# Fitting a nanobody to a DUF4907 protein

Oily side chains and lysines lie close together at this site on a DUF4907 domain-containing protein from Flavobacterium. A binder must cover the leucines and isoleucines while accommodating positive charge and polar backbone. All structures and binding effects described here were computed, so however plausible, they remain predictions.

Target sequence: MTTKINNYYRCIKLYSTIAVLLLLTSSCNTKQTNAPQSTVYRAGSGFGYSISIKGKLLIKQDFIPGIEGNTAFCDSLDAVKVSNCVIDKIKHKQMPGITQQDLDSLKIKTKC

Starting nanobody (VHH): EVQLVESGGGLVQAGGSLRLSCVASGIDVEDHSLAWYRQPPGNERDWVATILLELEFYADSVKGRFTVSRDNAKNTLYLQMNSLEPEDTATYYCWDILNRIWGQGTLVTVSS

Predicted complex (target, then binder):
């Protein structure tokens, strides 16, 4: 009788141990040590983005890149689009910058 | 205050080599995003190379001929230029991506 209860607890503890190991491995896998990460934030009356690699800030863009002037992004969606474009360029070993042609292709609003 | 000082420019014959230096102060080159640009006579500045941590990026026109590197002990960014062509004639600038600071430039002349 007691042997069945002990086996049940052993199975529960085994599942719990496996679940904890899976969570730990999932946490380690989410570090993305070489993957660039973007963050969109409020910048003045508009939005900007930053890009970090291995937790180090490497690009901070308070204004729409590729045009003259200090105009922040009109909305957060445009900042996301441009930051994702930069990340894609980094992943494909292309210049990690934005041209006017990139802004036109992404249909970024440049006048708010 | 961040300062970038380029050196190593000069006159070289086609097929020759030069190494440019960019000595930084006010930042650690180990932790910063840095780039090389060049401005041919009478033209706009063109991107040459970028270094983001361990990642190196090159313009198609210089791939296989130019190499960007760091010396953290000297707080210096280098551009090794091999197999130089007359079209490589330009003033070369170091650029700090985060702080948006240009160096003064160093002139490279490749004789035909």
């Amino acid at each position: 009788m007691t042997t069945k209860i002990n086996n049940y607890y052993r199975c529960i503890k085994l599942y719990s141990t496996i679940a904890v190991l899976l969570l730990l491995t999932s946490s380690c896998n989410t570090k993305q040590t070489n993957a660039p990460q973007s963050t969109v934030y409020r910048a003045g009356s508009g939005f900007g983005y930053s890009i970090s690699i291995k937790g180090k800030l490497l690009i901070k863009q308070d204004f729409i890149p590729g045009i003259e002037g200090n105009t922040a992004f009109c909305d957060s969606l445009d900042a996301v689009k441009v930051s994702n474009c930069v990340i894609d360029k980094i992943k494909h070993k292309q210049m990690p910058g934005i041209t006017q042609q990139d802004l036109d292709s992404l249909k970024i609003k440049t006048k708010c | 205050e961040v300062q970038l000082v380029e050196s190593g420019g000069g006159l070289v014959q086609a097929g020759g080599s030069l190494r440019l230096s960019c000595v930084a102060s006010g930042i650690d080159v180990e932790d910063h995003s840095l780039a090389w640009y060049r401005q041919p006579p009478g033209n706009e500045r063109d991107w040459v190379a970028t270094i983001l941590l361990e990642l190196e990026f090159y313009a198609d026109s210089v791939k296989g001929r130019f190499t960007v590197s760091r010396d953290n002990a000297k707080n210096t960014l280098y551009l090794q230029m091999n197999s130089l062509e007359p079209e490589d004639t330009a003033t070369y600038y170091c650029w700090d991506i985060l702080n948006r600071i240009w160096g003064q430039g160093t002139l490279v002349t490749v004789s035909s």

Numbering is sequential along each chain and follows no antibody scheme. Mutations are always in the binder, and each variant was compared with its parent, the best design up to that point.

## 1. F57W

F57, in CDR2, rested against target I90 and K93. With tryptophan there, the variant was predicted to bind far more weakly. It could not be placed reliably on the target, perhaps because the double ring was too bulky.

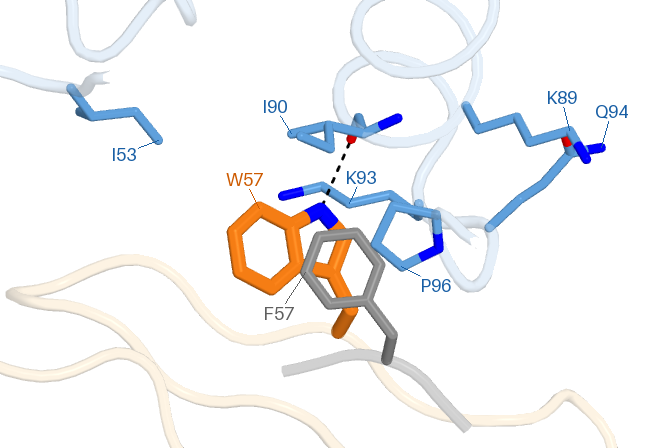
F57W near target I90, K93 and Q94, with the old side chain gray, the new one orange and target residues blue. In every panel, a dashed line is a polar contact in that particular model; the discussion ignores those that don't recur across predictions.

## 2. R100E

R100, in CDR3, hydrogen-bonded to target Q61 and the backbone of target K60. Reversing its charge weakened predicted binding. Glutamate made no lasting contact, probably because it is shorter and cannot donate hydrogen bonds as arginine does.

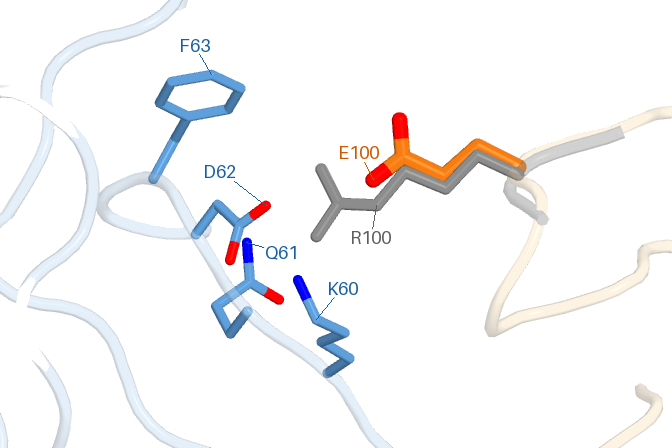
R100E beside target K60, Q61, D62 and F63.

## 3. L53A, I97V, L98Q

L53, in CDR2, lay against target I53, K56 and L58. In CDR3, I97 grazed target L58 and I59, while L98 covered target L57, I59 and K60. The variant was predicted to bind more weakly.

A53 kept only target L58, V97 lost contact, and Q98 merely brushed the strand. The binder shifted, gaining contacts through L52 and R100 but losing the salt bridges from D31 and E54. Reduced hydrophobic coverage may have been responsible, though no mutation could be singled out.

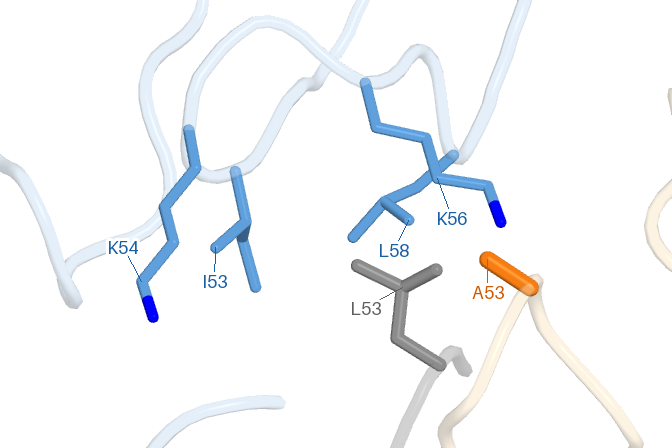
L53A beside target I53, K54, K56 and L58.

## 4. F57I

Isoleucine replaced the ring that leaned on target I90 and K93. This variant was predicted to bind more tightly and became the parent. I57 met target K93 and Q94, although binder L52 lost its contact with target P96. A branched aliphatic chain may have fitted this loop better than a flat ring.

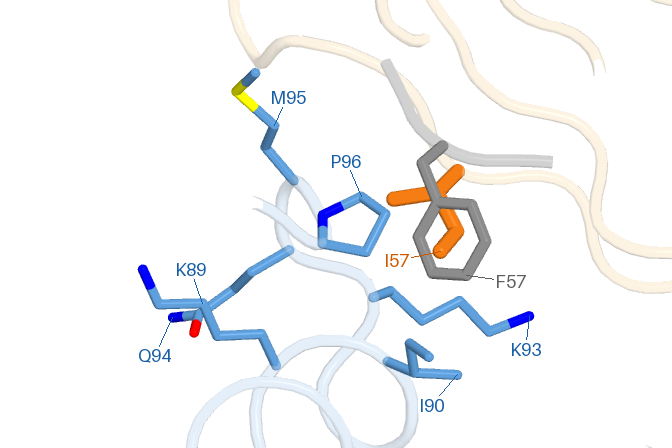
F57I among target I90, K93, Q94 and P96.

## 5. I57V

This mutation trimmed one carbon from I57, which touched target K93 and Q94. Predicted binding became much weaker. Valine reached the same two residues, so the contacts did not explain the loss.

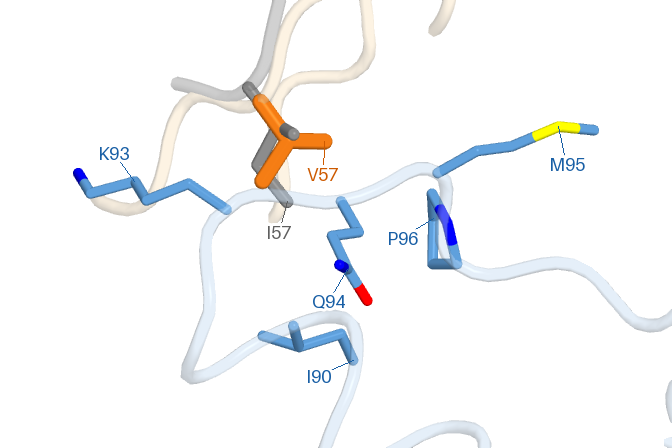
I57V beside target K93, Q94, M95 and P96.

## 6. E54R, I97D, R100P

E54 formed a salt bridge with target K54, I97 skimmed target L58 and I59, and R100 hydrogen-bonded to target K60 and Q61. Mutating all three gave far weaker predicted binding. No dependable arrangement emerged. Arginine facing a lysine could have caused repulsion, and proline cannot supply R100's hydrogen bonds.

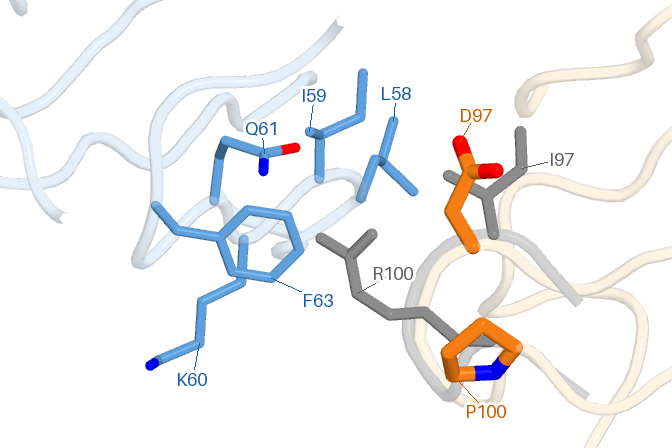
R100P and I97D near target L58 to Q61, with the variant laid onto the parent's pose.

## 7. L53V

L53 spanned target I53, K56 and L58. The valine variant was predicted to bind much more weakly. V53 no longer reached target I53, and the binder also lost contacts from D31 to target K56, Y37 to target M95, and R100 to the backbone of target K60. Branching close to the backbone may have disturbed how CDR2 sat.

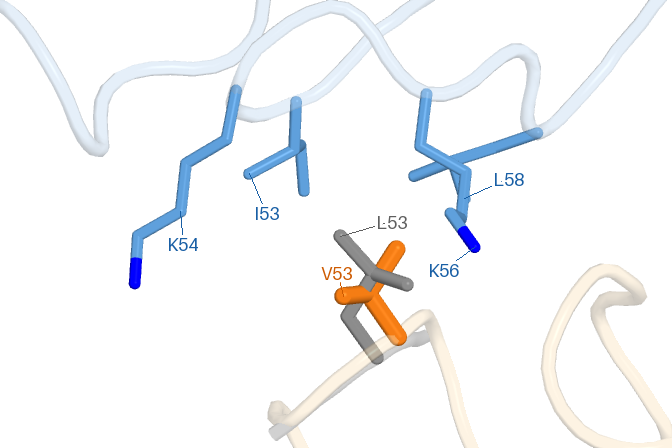
L53V beside target I53, K54, K56 and L58.

## 8. I57F, L98E, R100Q

I57 touched target K93 and Q94, L98 covered target L57, I59 and K60, and R100 bonded to target K60 and Q61. Together, these mutations sharply weakened predicted binding and left the binder's position uncertain. Phenylalanine had already been less favorable at 57, but each mutation's share was unknown.

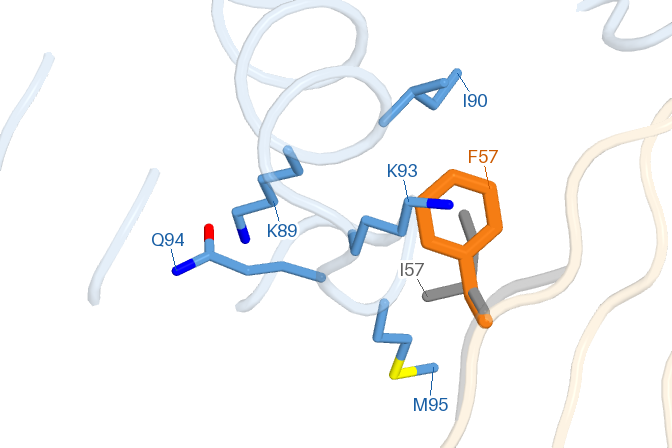
I57F near target I90, K93 and Q94, with the variant laid onto the parent's pose.

## 9. T50F, L53K, R100W

T50 lightly touched target P96, L53 lay across target I53, K56 and L58, and R100 bonded to target K60 and Q61. The variant was expected to bind far more weakly. No convincing complex formed. The added rings may have crowded the interface, and the new lysine may have repelled target K56.

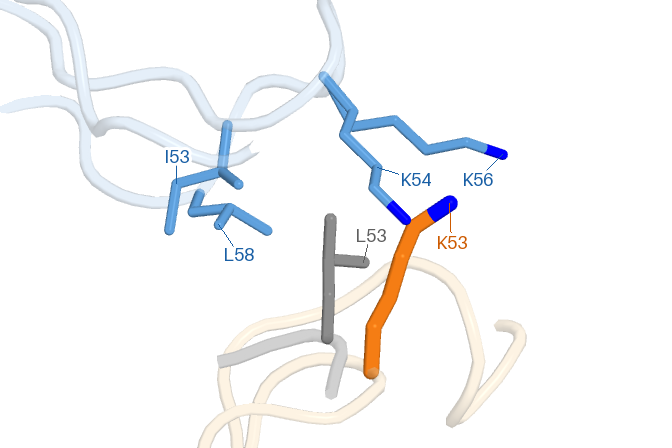
L53K near target I53, K54, K56 and L58, with the variant laid onto the parent's pose.

## 10. D31F, S33Y, L98Y

In CDR1, D31 paired with target K56, and S33 nestled against target L58, hydrogen-bonding to its backbone. L98 covered target L57, I59 and K60. With aromatics at all three positions, predicted binding was much weaker. The binder found no reliable placement, plausibly because a salt bridge was removed and a close approach obstructed.

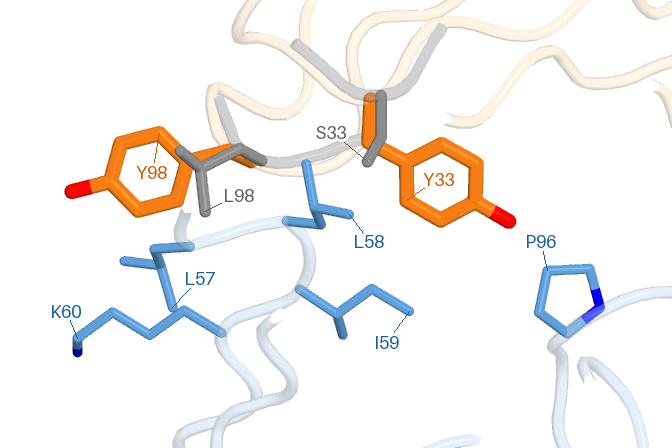
L98Y and S33Y near target L57 to K60, with the variant laid onto the parent's pose.

## 11. H32R

H32, in CDR1, only grazed target L58. The arginine variant was predicted to bind more tightly, and it took over as parent. R32 made the same faint contact, leaving the gain unexplained.

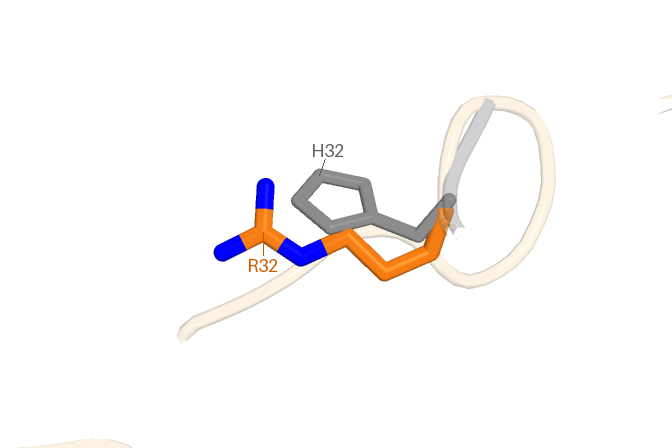
H32R, with no target residue close enough to be drawn.

## 12. S33Q, E54D, I97T

S33 bonded to the backbone of target L58, E54 paired with target K54, and I97 brushed target L58 and I59. Far weaker binding was predicted for this combination. Its placement was unresolved. Glutamine may have been too large at 33, or aspartate too short at 54.

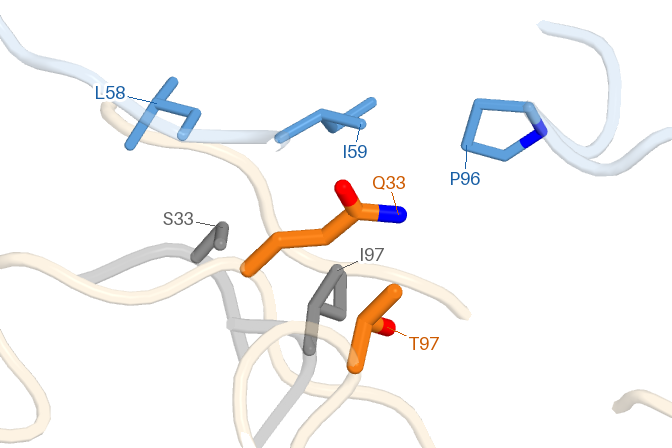
S33Q and I97T near target L58, I59 and P96.

## 13. L53G, I97E, L98E

L53 contacted target I53, K56 and L58, I97 skimmed target L58 and I59, and L98 lay along target L57 to K60. The variant was predicted to bind more tightly, and all three mutations were carried forward.

G53 just brushed target L58, E97 hydrogen-bonded to target Q61, and E98 lay against target K60. Binder S33 traded its earlier contacts for a backbone-to-backbone hydrogen bond with target L58. Binder E30 gained a salt bridge to target K56 and L52 reached target I53, while Y37 left target M95. Glycine may have let the backbones meet, with the glutamates suiting the polar neighbors. L98E had also appeared in variant 8, so a group's outcome need not reflect each member.

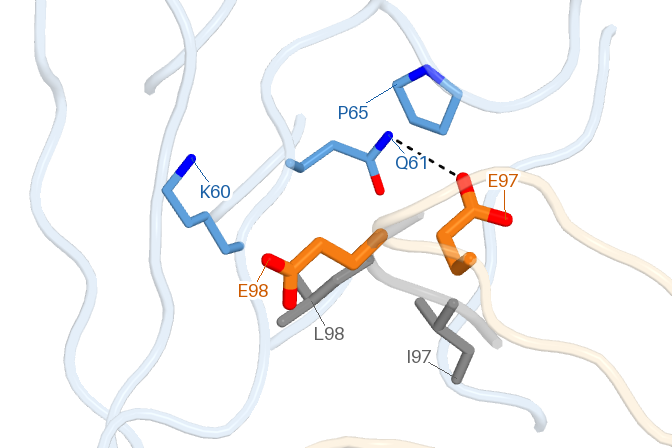
L98E and I97E near target K60, Q61 and P65, with the old binder laid onto the new pose.

## 14. R100T

R100 now lay against target F63 and hydrogen-bonded to the backbones of target I64 and G69. Threonine made predicted binding much weaker. It held no stable contact, presumably lacking arginine's reach and its several hydrogen-bond donors.

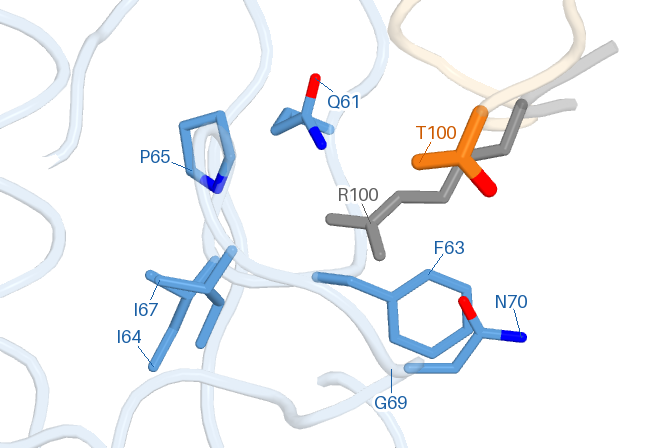
R100T beside target F63, I64 and G69.

## 15. D28T, V29I, E30D

In CDR1, D28 and V29 had no persistent target contacts, whereas E30 paired with target K56. Tighter binding was predicted, making this variant the parent.

None of the new residues held a steady contact. Binder R32 gained target L57, while D31 lost its salt bridge to target K56 and L52 left target I53. The contacts offered no clear explanation, though CDR1 may have settled into a better shape.

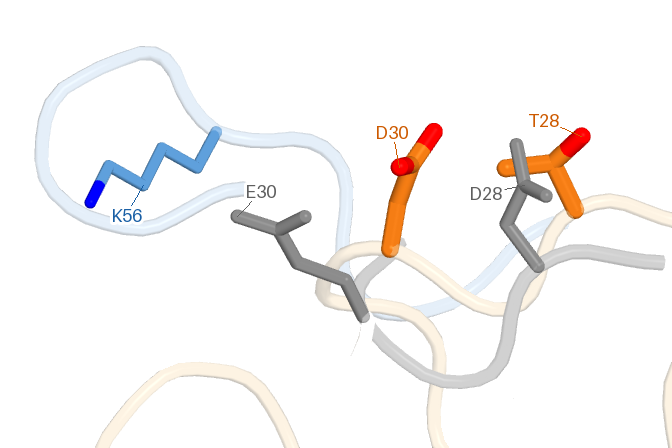
E30D and D28T, shown with target K56.

## 16. G53L

This mutation restored leucine where G53 had lightly touched target L58. The variant was predicted to bind far more weakly.

L53 met target K56 and L58, and binder L52 reached target P96. However, the S33 backbone bond, the E97 bond to target Q61 and the R32 contact with target L57 all disappeared. Leucine had outperformed valine earlier, but in this parent it probably held the binder off the strand.

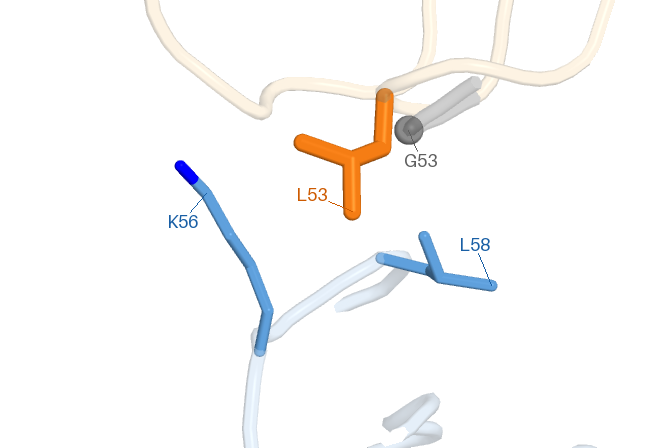
G53L beside target K56 and L58.

## 17. S33Y, L52R, L55I

S33 shared a backbone hydrogen bond with target L58, L52 sat against target L58 and I90, and L55 grazed target I53 and I90. Predicted binding fell steeply. No trustworthy pose was found, possibly because tyrosine crowded the strand or arginine brought charge into an oily patch.

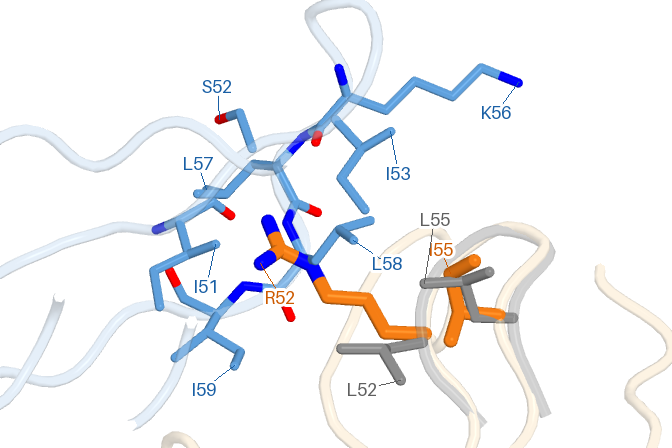
L52R and L55I near target I53, K56 and L58, with the variant laid onto the parent's pose.

## 18. S33N

Asparagine replaced the serine whose backbone bonded to target L58. Much weaker binding was predicted. N33 only brushed target L58 and I59. Binder D31 regained its salt bridge, but R32, E97 and E98 lost their holds on target L57, Q61 and K60. Even modest extra bulk apparently disrupted the fit along the strand.

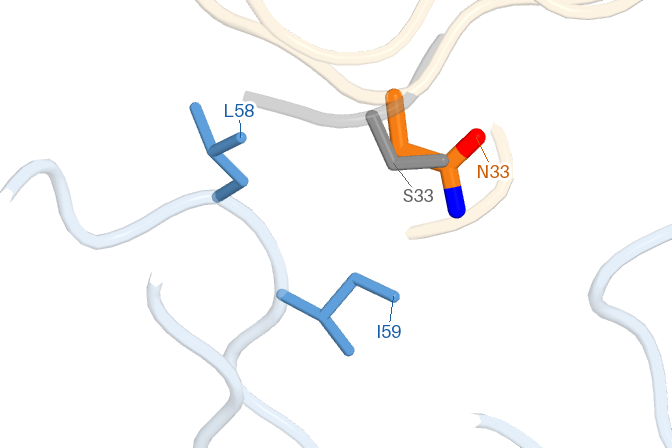
S33N beside target L58 and I59.

## What this target wants from a binder

The best design was variant 15, carrying D28T, V29I, E30D, H32R, L53G, F57I, I97E and L98E. It had a confidently modelled interface and was predicted to bind far more tightly than the starting nanobody.

Final sequence: EVQLVESGGGLVQAGGSLRLSCVASGITIDDRSLAWYRQPPGNERDWVATILGELEIYADSVKGRFTVSRDNAKNTLYLQMNSLEPEDTATYYCWDEENRIWGQGTLVTVSS

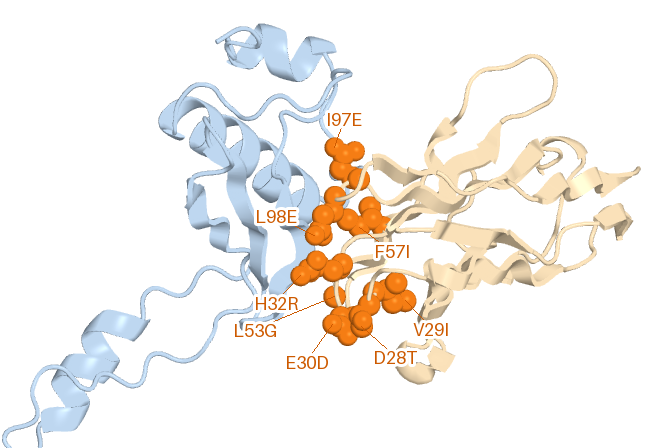
The final complex, with the target pale blue, the binder pale orange and side chains that differ from the start as orange spheres.

The predictions favor a close approach to the target strand around L58. Binder position 33 works best as a small serine, its backbone bonded to that leucine. Glycine at 53 appears to make room once glutamates occupy 97 and 98, where they meet target Q61 and K60. Arginine at 100 reaches target F63 and the backbones of target I64, I67 and G69.

Nonpolar contacts complete the modelled interface: binder L52 against target L58 and I90, W47 against target M95, and T50 against target P96. At 57, isoleucine is preferred to valine or aromatics, touching target K93, Q94 and P96. Binder R32 rests on target L57, while D31 contacts target K56 and E54 forms a salt bridge with it.

The predictions argue against enlarging 33, refilling 53 with leucine in this arrangement, or replacing R100. Added aromatic bulk and positive charge at 52 to 54 also fared badly, although mostly in combinations that obscured the cause.